Engineer: The target is the molybdopterin synthase sulfur carrier subunit from a Planctomycetota bacterium.

Target sequence: MAIVHVPPQMQELTGGLTEVEAEGDSLRRLVSNLDTAYPGFKGRLIKDDLIAPGLAISIDNVVTSRGIFAEVLQDSVIHIIPAISGGR

Starting antibody Fv, numbered sequentially along each chain: VH: EVQLVQSGAEVKKPGESLKISCKGSGYTFTDYFIGWVRQMPGKGLEWMGIISPKYNIIRYSPSFQGQVTISADKSISTAYLQWSSLKASDTAMYYCARLLSKSIYLGLGIWGQGTMVTVSS VL: DIQMTQSPSTLSASVGDRVTITCRASQSISKHLAWYQQRPGKAPKLLIYKASTLQSGVPSRFSGSGSGTEFTLTISSLQPDDFATYYCQHVYSPYGGQTFGQGTKVEIK

The two are predicted to dock like this:
Amino acid sequence: MAIVHVPPQMQELTGGLTEVEAEGDSLRRLVSNLDTAYPGFKGRLIKDDLIAPGLAISIDNVVTSRGIFAEVLQDSVIHIIPAISGGR
Amino acid sequence: EVQLVQSGAEVKKPGESLKISCKGSGYTFTDYFIGWVRQMPGKGLEWMGIISPKYNIIRYSPSFQGQVTISADKSISTAYLQWSSLKASDTAMYYCARLLSKSIYLGLGIWGQGTMVTVSS
Amino acid sequence: DIQMTQSPSTLSASVGDRVTITCRASQSISKHLAWYQQRPGKAPKLLIYKASTLQSGVPSRFSGSGSGTEFTLTISSLQPDDFATYYCQHVYSPYGGQTFGQGTKVEIK
């Protein structure tokens, strides 16, 4: 199981939880399983089979160019990193 | 000392309204979810729903959606469970419980003492 | 919704016995499982979370194991205070329906 650190902007999806656990051997599968447990995550994280604009996702402290096909290992630590831009 | 103290036992008739309370102390009330659990006489535990007082986000078990109202008043560190019209089948023990952790869902770590609700003609 | 099924429903045992209670999930919940003890007339008490982690203050005779769909609670040497009803609960998400197993009552033989 990977641990997903939820940024403040998305904590309403978890009711205030800052960490959630999800299964998946790829980012795509992990986001699908995360959405099953916490409805709304898929629509926030993926758009048109890409990581949604304005987000970075790190896996074990590495932001990959592989997008939704990035490999997720057992016990991976995932951070959802919103863009730090004005108006957000 | 972290505590959840529930309101006292209630004896009601069918059709009456009721609001029972669960007051948290010894911690920052808004940091944790409060859940409600029903136990009918001689039966097991039933998940009813949960509230995040910080965000005022409420989720009900499908069996209880529309049957009860869960709410909180964070100014007095109190969660509530409320019926608009009680039925005899609402006779049960009702527990409130706080999540073990504020950051991750691990289980129900702190429990109130229970409120017995008896609904009979 | 994820269904949780406990077995046995009732168990008779003597002080000093090793007791094993099984909980099965209708689909994988990984290690998102908690165990509770409820003594007669008392509120439930958390024993174990994340399938195998003992809650603070819980005696070491209690242990939990399992992952995925099958989980066990073991009491290595039953004590008088352990005659109670035990519940498992999936904690996969707070948004589910019925999350508790039916309970297992441990009675004196």

Analyst: Every structure and effect here comes from computational prediction, with no experiment to confirm it.

Engineer: What happens with VL Ser93Thr and VL Gln98Met, both in CDR-L3?

Analyst: Predicted affinity is much lower. VL Ser93 hydrogen-bonds to the backbone of target Ala37, while VL Gln98 has no consistent contact. The variant has no reliable pose, so neither edit can be singled out. The starting design remains the parent.

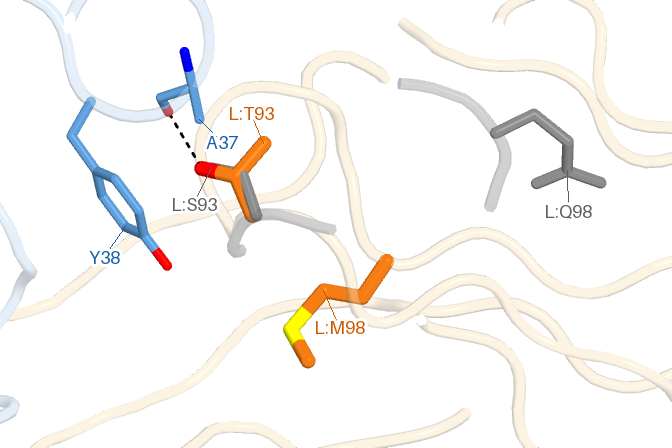
VL Ser93Thr and VL Gln98Met near target Ala37 and Tyr38, with old side chains gray, new ones orange and target residues blue. In every panel, a dashed line is a polar contact in that particular model; the text follows the consensus of the predictions, so the two can differ.

Engineer: How about VL Ser28Glu in CDR-L1 with VL Tyr95His in CDR-L3?

Analyst: The pair lowers predicted affinity. VL Tyr95 rests against target Tyr38, whereas the smaller histidine only grazes Ala37 and Tyr38, probably weakening the aromatic packing. VL position 28 stays peripheral, brushing target Gln74 instead of Glu23. VL Ser30 and VL His32 also lose target Met1. Neither edit is kept.

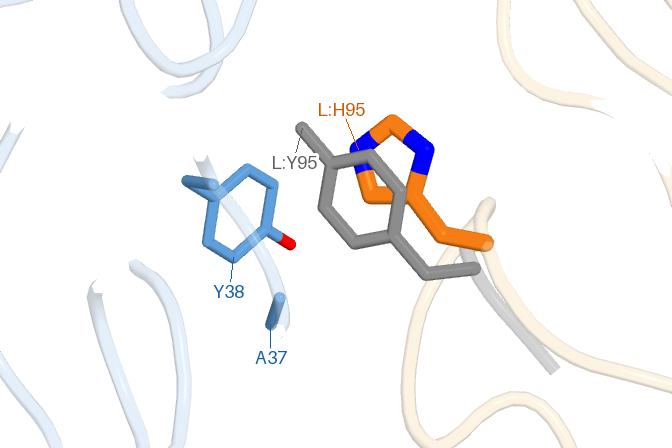
VL Tyr95His near target Ala37 and Tyr38, with the old binder overlaid on the new pose.

Engineer: What about VH Phe33Gln in CDR-H1 and VL Ser93Tyr?

Analyst: Predicted affinity is higher. VH Phe33 lies against target Gly15 and Leu17; glutamine keeps the Gly15 contact and hydrogen-bonds to the backbones of Thr14 and Gly15. An amide plausibly suits this exposed backbone, which a phenyl ring can only cover. VL Tyr93 trades serine's hydrogen bond for packing on target Thr36 and Ala37. The credit cannot be divided, and both edits enter the parent.

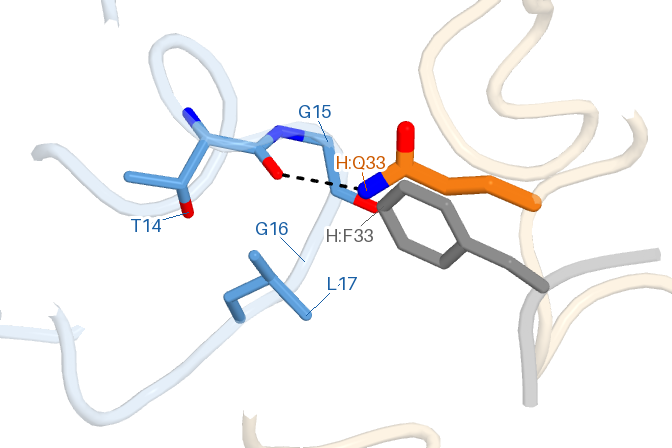
VH Phe33Gln beside target Thr14, Gly15, Gly16 and Leu17.

Engineer: And VL Tyr93His with VL Tyr95Phe?

Analyst: Predicted affinity is about the same. VL His93 keeps target Ala37 but loses Thr36. In this parent, VL Tyr95 hydrogen-bonds to the backbone of target Thr14; phenylalanine gives that up but packs against Ala37 and Pro39 as well as Tyr38. The ring may matter more than its hydroxyl, though the edits could offset each other. The parent stays.

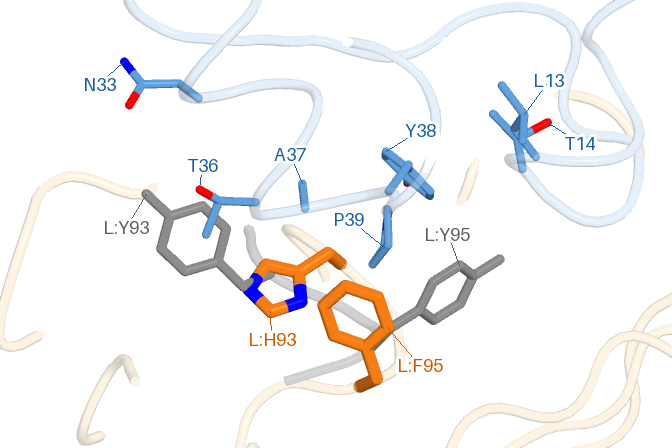
VL Tyr93His and VL Tyr95Phe among target residues including Thr14, Thr36, Ala37, Tyr38 and Pro39.

Engineer: Staying in CDR-L3, what do VL Pro94Ser and VL Tyr95Lys do?

Analyst: They give lower predicted affinity. Both original rings lean on target Tyr38, and neither replacement holds a lasting contact, so the bond to the Thr14 backbone goes too. Flexible polar side chains seem a poor match for that aromatic surface, and losing proline may loosen the loop. Both are dropped.

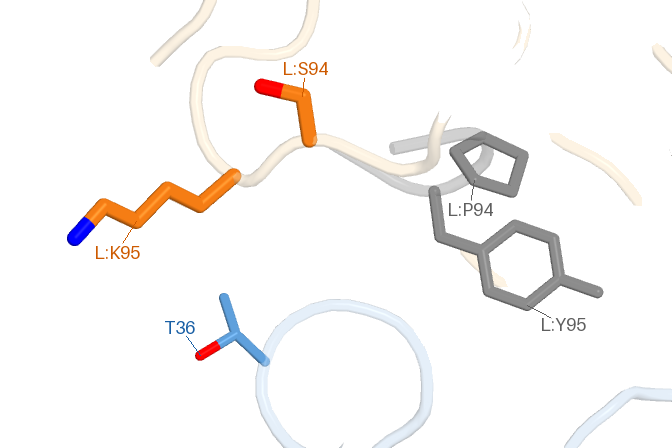
VL Pro94Ser and VL Tyr95Lys with target Thr36, the old binder superimposed on the new pose.

Engineer: What comes of VH Tyr55His in CDR-H2 and VL Ser30Ala in CDR-L1?

Analyst: Predicted affinity is far lower. VH Tyr55 covers target Gln11, Glu12, Gly15 and Gly16, where a helix gives way to a loop, and histidine reaches only Glu12 and Gly15. VL Ala30 touches target Met1 just as serine does. The reduced coverage is the likelier cause, although it is not isolated. The parent is unchanged.

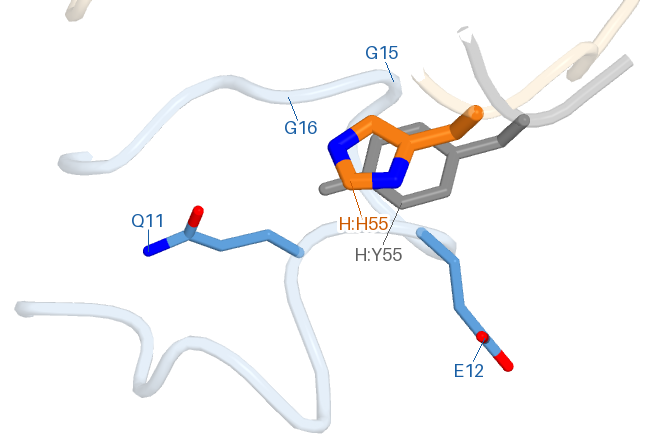
VH Tyr55His beside target Gln11, Glu12, Gly15 and Gly16.

Engineer: Suppose we take VH Arg59Tyr in CDR-H2 with VL Tyr95Trp.

Analyst: Much lower predicted affinity follows. VH Arg59 only skims target Leu13 and Pro39, while VL Tyr95 engages Thr14 and Tyr38. Two new bulky rings might crowd this region, but with no dependable pose that is conjecture. Neither carries forward.

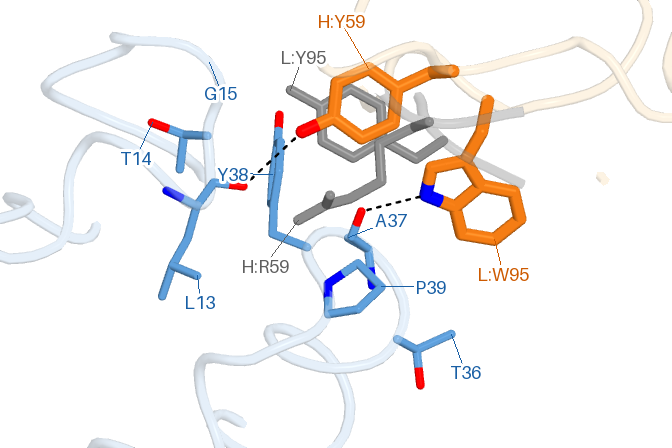
VH Arg59Tyr and VL Tyr95Trp near target residues including Leu13, Thr14, Tyr38 and Pro39.

Engineer: How do VH Tyr55Asn and, in CDR-L3, VL Tyr92Met fare?

Analyst: Predicted affinity ends up far lower. The edits remove the ring spanning target Gln11, Glu12, Gly15 and Gly16, and another resting on Met1. Asparagine is probably too small to replace the first, but the variant cannot be placed with confidence. The parent keeps both tyrosines.

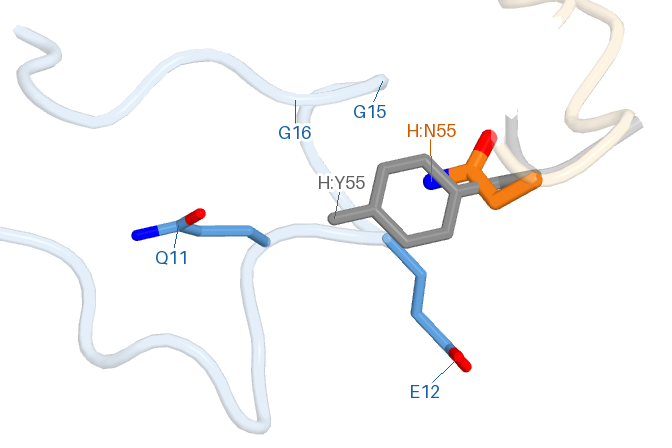
VH Tyr55Asn near target Gln11, Glu12, Gly15 and Gly16, with the variant overlaid on the earlier design's pose.

Engineer: What about VH Gln33Asn with VL Pro94Ile?

Analyst: This pair has much lower predicted affinity. Asparagine, one carbon shorter, still bonds to the backbone of target Gly15 but loses Thr14, suggesting that reach matters. VL Ile94 keeps target Tyr38 and adds Leu17, yet lacks proline's backbone constraint. VH Tyr55 also slips off target Gly16. Either edit could be responsible, and both are discarded.

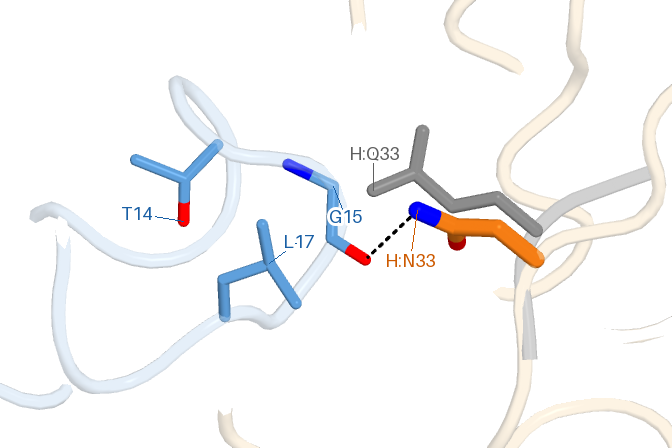
VH Gln33Asn beside target Thr14, Gly15 and Leu17.

Engineer: Within CDR-H2, what do VH Ser52Leu and VH Tyr55Arg do?

Analyst: Predicted affinity is far lower. VH Ser52 hydrogen-bonds to the backbone of target Gly15; leucine cannot, and sits against Gly16. VH Arg55 replaces broad ring packing with hydrogen bonds to target Gln11 and the Pro8 backbone. Meanwhile VH Gln33 loses its bond to target Thr14. The new contacts apparently fail to make up for the disturbed fit around the glycines, so the parent stands.

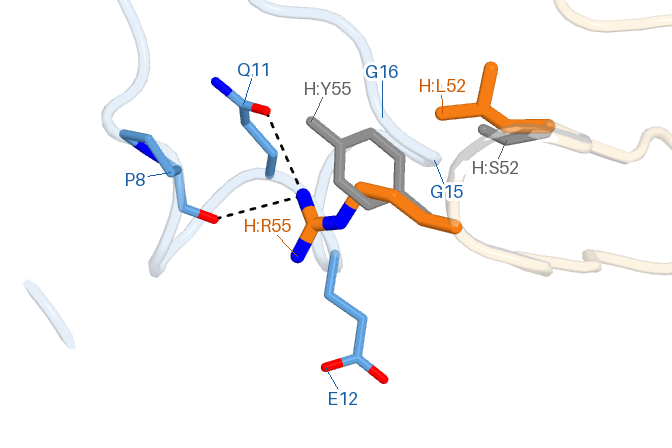
VH Ser52Leu and VH Tyr55Arg near target Pro8, Gln11, Glu12, Gly15 and Gly16, with the old binder overlaid on the new pose.

Engineer: And VH Ser52Asp with VH Ile104Arg in CDR-H3?

Analyst: Again predicted affinity is much lower. Aspartate is normally unable to donate a hydrogen bond as serine can, which may matter at target Gly15. VH Ile104 packs against target Glu19, and although arginine might seem suited to that acidic strand, no trustworthy pose emerges to show a salt bridge. Neither edit stays.

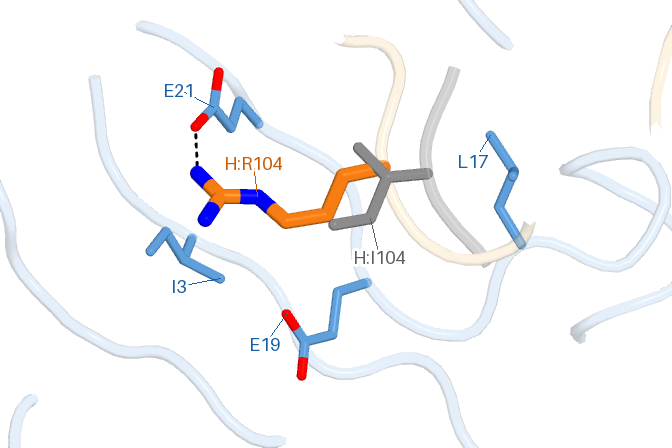
VH Ile104Arg near target Ile3, Leu17, Glu19 and Glu21.

Engineer: What follows from VH Gln33Ala and VH Ser101Asp in CDR-H3?

Analyst: Predicted affinity is lower. Alanine has no side-chain amide, so the bonds to target Thr14 and Gly15 disappear. VH Ser101 just brushes target Leu17, and aspartate makes no stable contact. This fits a useful role for glutamine, though the added charge could also cost something. The parent is retained.

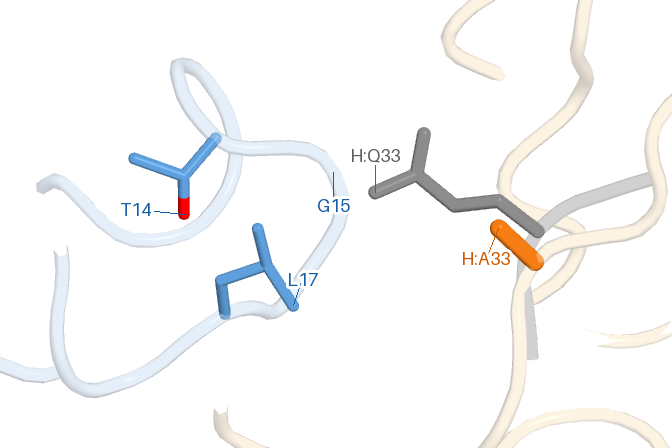
VH Gln33Ala near target Thr14, Gly15 and Leu17.

Engineer: How about VH Ser103Gly in CDR-H3 with VL Tyr95Arg?

Analyst: Together they leave predicted affinity far lower. VH Ser103 pairs backbone to backbone with target Thr18 and Glu19, and glycine preserves that pairing. VL Arg95, however, loses both target Thr14 and Tyr38, as lysine does. The missing ring is the clearer suspect, though glycine may also make its loop floppier. Neither is adopted.

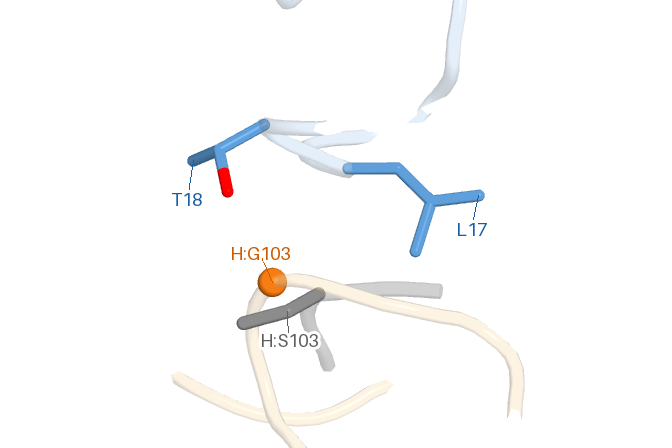
VH Ser103Gly beside target Leu17 and Thr18.

Engineer: What about VH Leu99Thr in CDR-H3 and VL Tyr92Glu?

Analyst: Predicted affinity is much lower. VH Leu99 hardly reaches target Leu17, while VL Tyr92 packs on Met1. Glutamate removes that ring and might be repelled by target Glu21 or Glu23, but the pose is too uncertain to say. The parent holds.

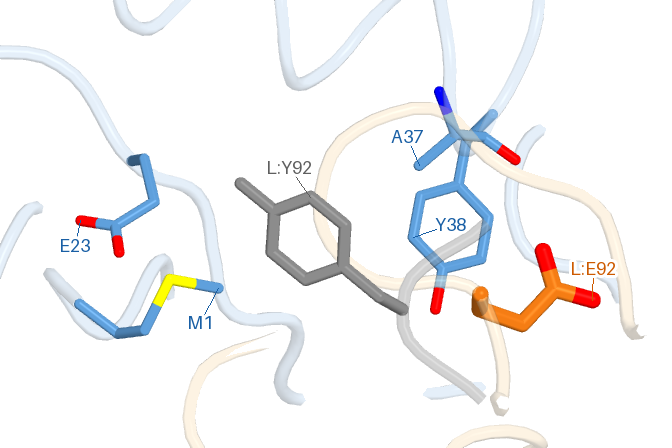
VL Tyr92Glu near target Met1, Glu23, Ala37 and Tyr38, with the variant overlaid on the earlier design's pose.

Engineer: What do VL Tyr93Thr and VL Gly96Ala do in CDR-L3?

Analyst: They yield higher predicted affinity. Threonine gives up tyrosine's contact with target Thr36, but restores the hydrogen bond to the Ala37 backbone and packs against Ala37 and Tyr38. VL position 96 makes no regular contact before or after, though alanine may stiffen the loop. VL Tyr95 gains a bond to the backbone of target Gly15. Both edits join the parent. Threonine also appears in the first round, so that loss may reflect VL Gln98Met or the different background.

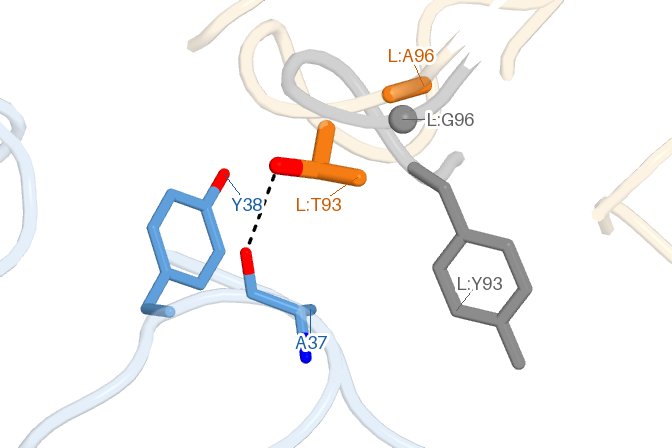
VL Tyr93Thr and VL Gly96Ala near target Ala37 and Tyr38, with the old binder overlaid on the new pose.

Engineer: And VH Ser52Thr with VL Thr93Asp?

Analyst: Predicted affinity is far lower. The original hydroxyls bond to the backbones of target Gly15 and Ala37, respectively. Threonine's extra methyl may crowd VH position 52, and aspartate would face a backbone carbonyl poorly at VL position 93. With no credible pose, both ideas remain tentative, and neither edit is kept.

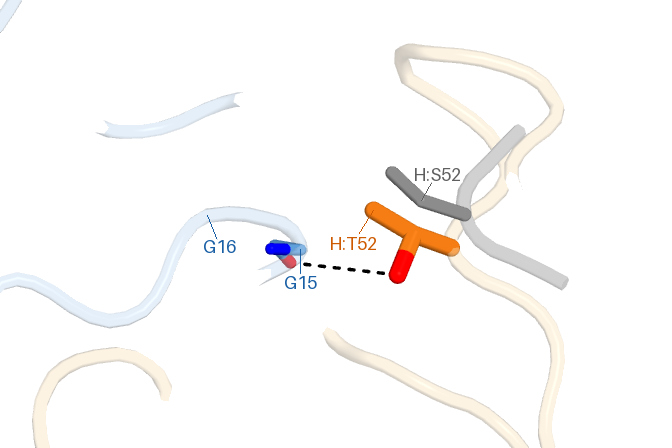
VH Ser52Thr beside target Gly15 and Gly16.

Engineer: Which design is best overall?

Analyst: The one carrying VH Phe33Gln, VL Ser93Thr and VL Gly96Ala. Its predicted affinity is far higher than the starting design's, and its modelled interface is confident.

Final sequence: VH: EVQLVQSGAEVKKPGESLKISCKGSGYTFTDYQIGWVRQMPGKGLEWMGIISPKYNIIRYSPSFQGQVTISADKSISTAYLQWSSLKASDTAMYYCARLLSKSIYLGLGIWGQGTMVTVSS VL: DIQMTQSPSTLSASVGDRVTITCRASQSISKHLAWYQQRPGKAPKLLIYKASTLQSGVPSRFSGSGSGTEFTLTISSLQPDDFATYYCQHVYTPYAGQTFGQGTKVEIK

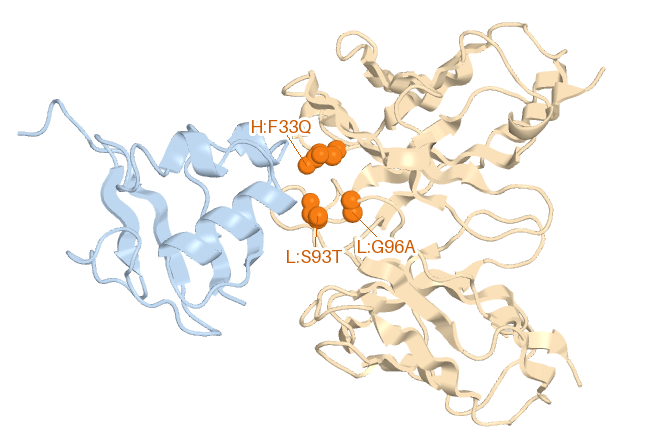
The whole final complex, with the target pale blue, the binder pale orange and side chains that differ from the start as orange spheres.

Engineer: So what does this target want from a binder?

Analyst: The predictions favor hydrogen bonds to its exposed backbone, flanked by rings. Around target Thr14 and Gly15, that means a long amide at VH Gln33, a small hydroxyl at VH Ser52 and a broad aromatic at VH Tyr55. The backbone of VH Ser103 pairs with target Thr18 and Glu19, with VH Ile104 packing alongside.

At target Ala37 and Tyr38, they favor VL Thr93, with its hydroxyl and methyl, alongside VL Ala96, plus proline at VL position 94 and tyrosine, or perhaps phenylalanine, at VL position 95. VL Ser30 and VL Tyr92 cover target Met1, while VL His32 bonds to Glu21.

They disfavor shortening VH Gln33, enlarging VH Ser52, replacing VH Tyr55, and putting charges at VL positions 92, 93 or 95. Since every edit comes in a pair, each single-position preference remains an inference.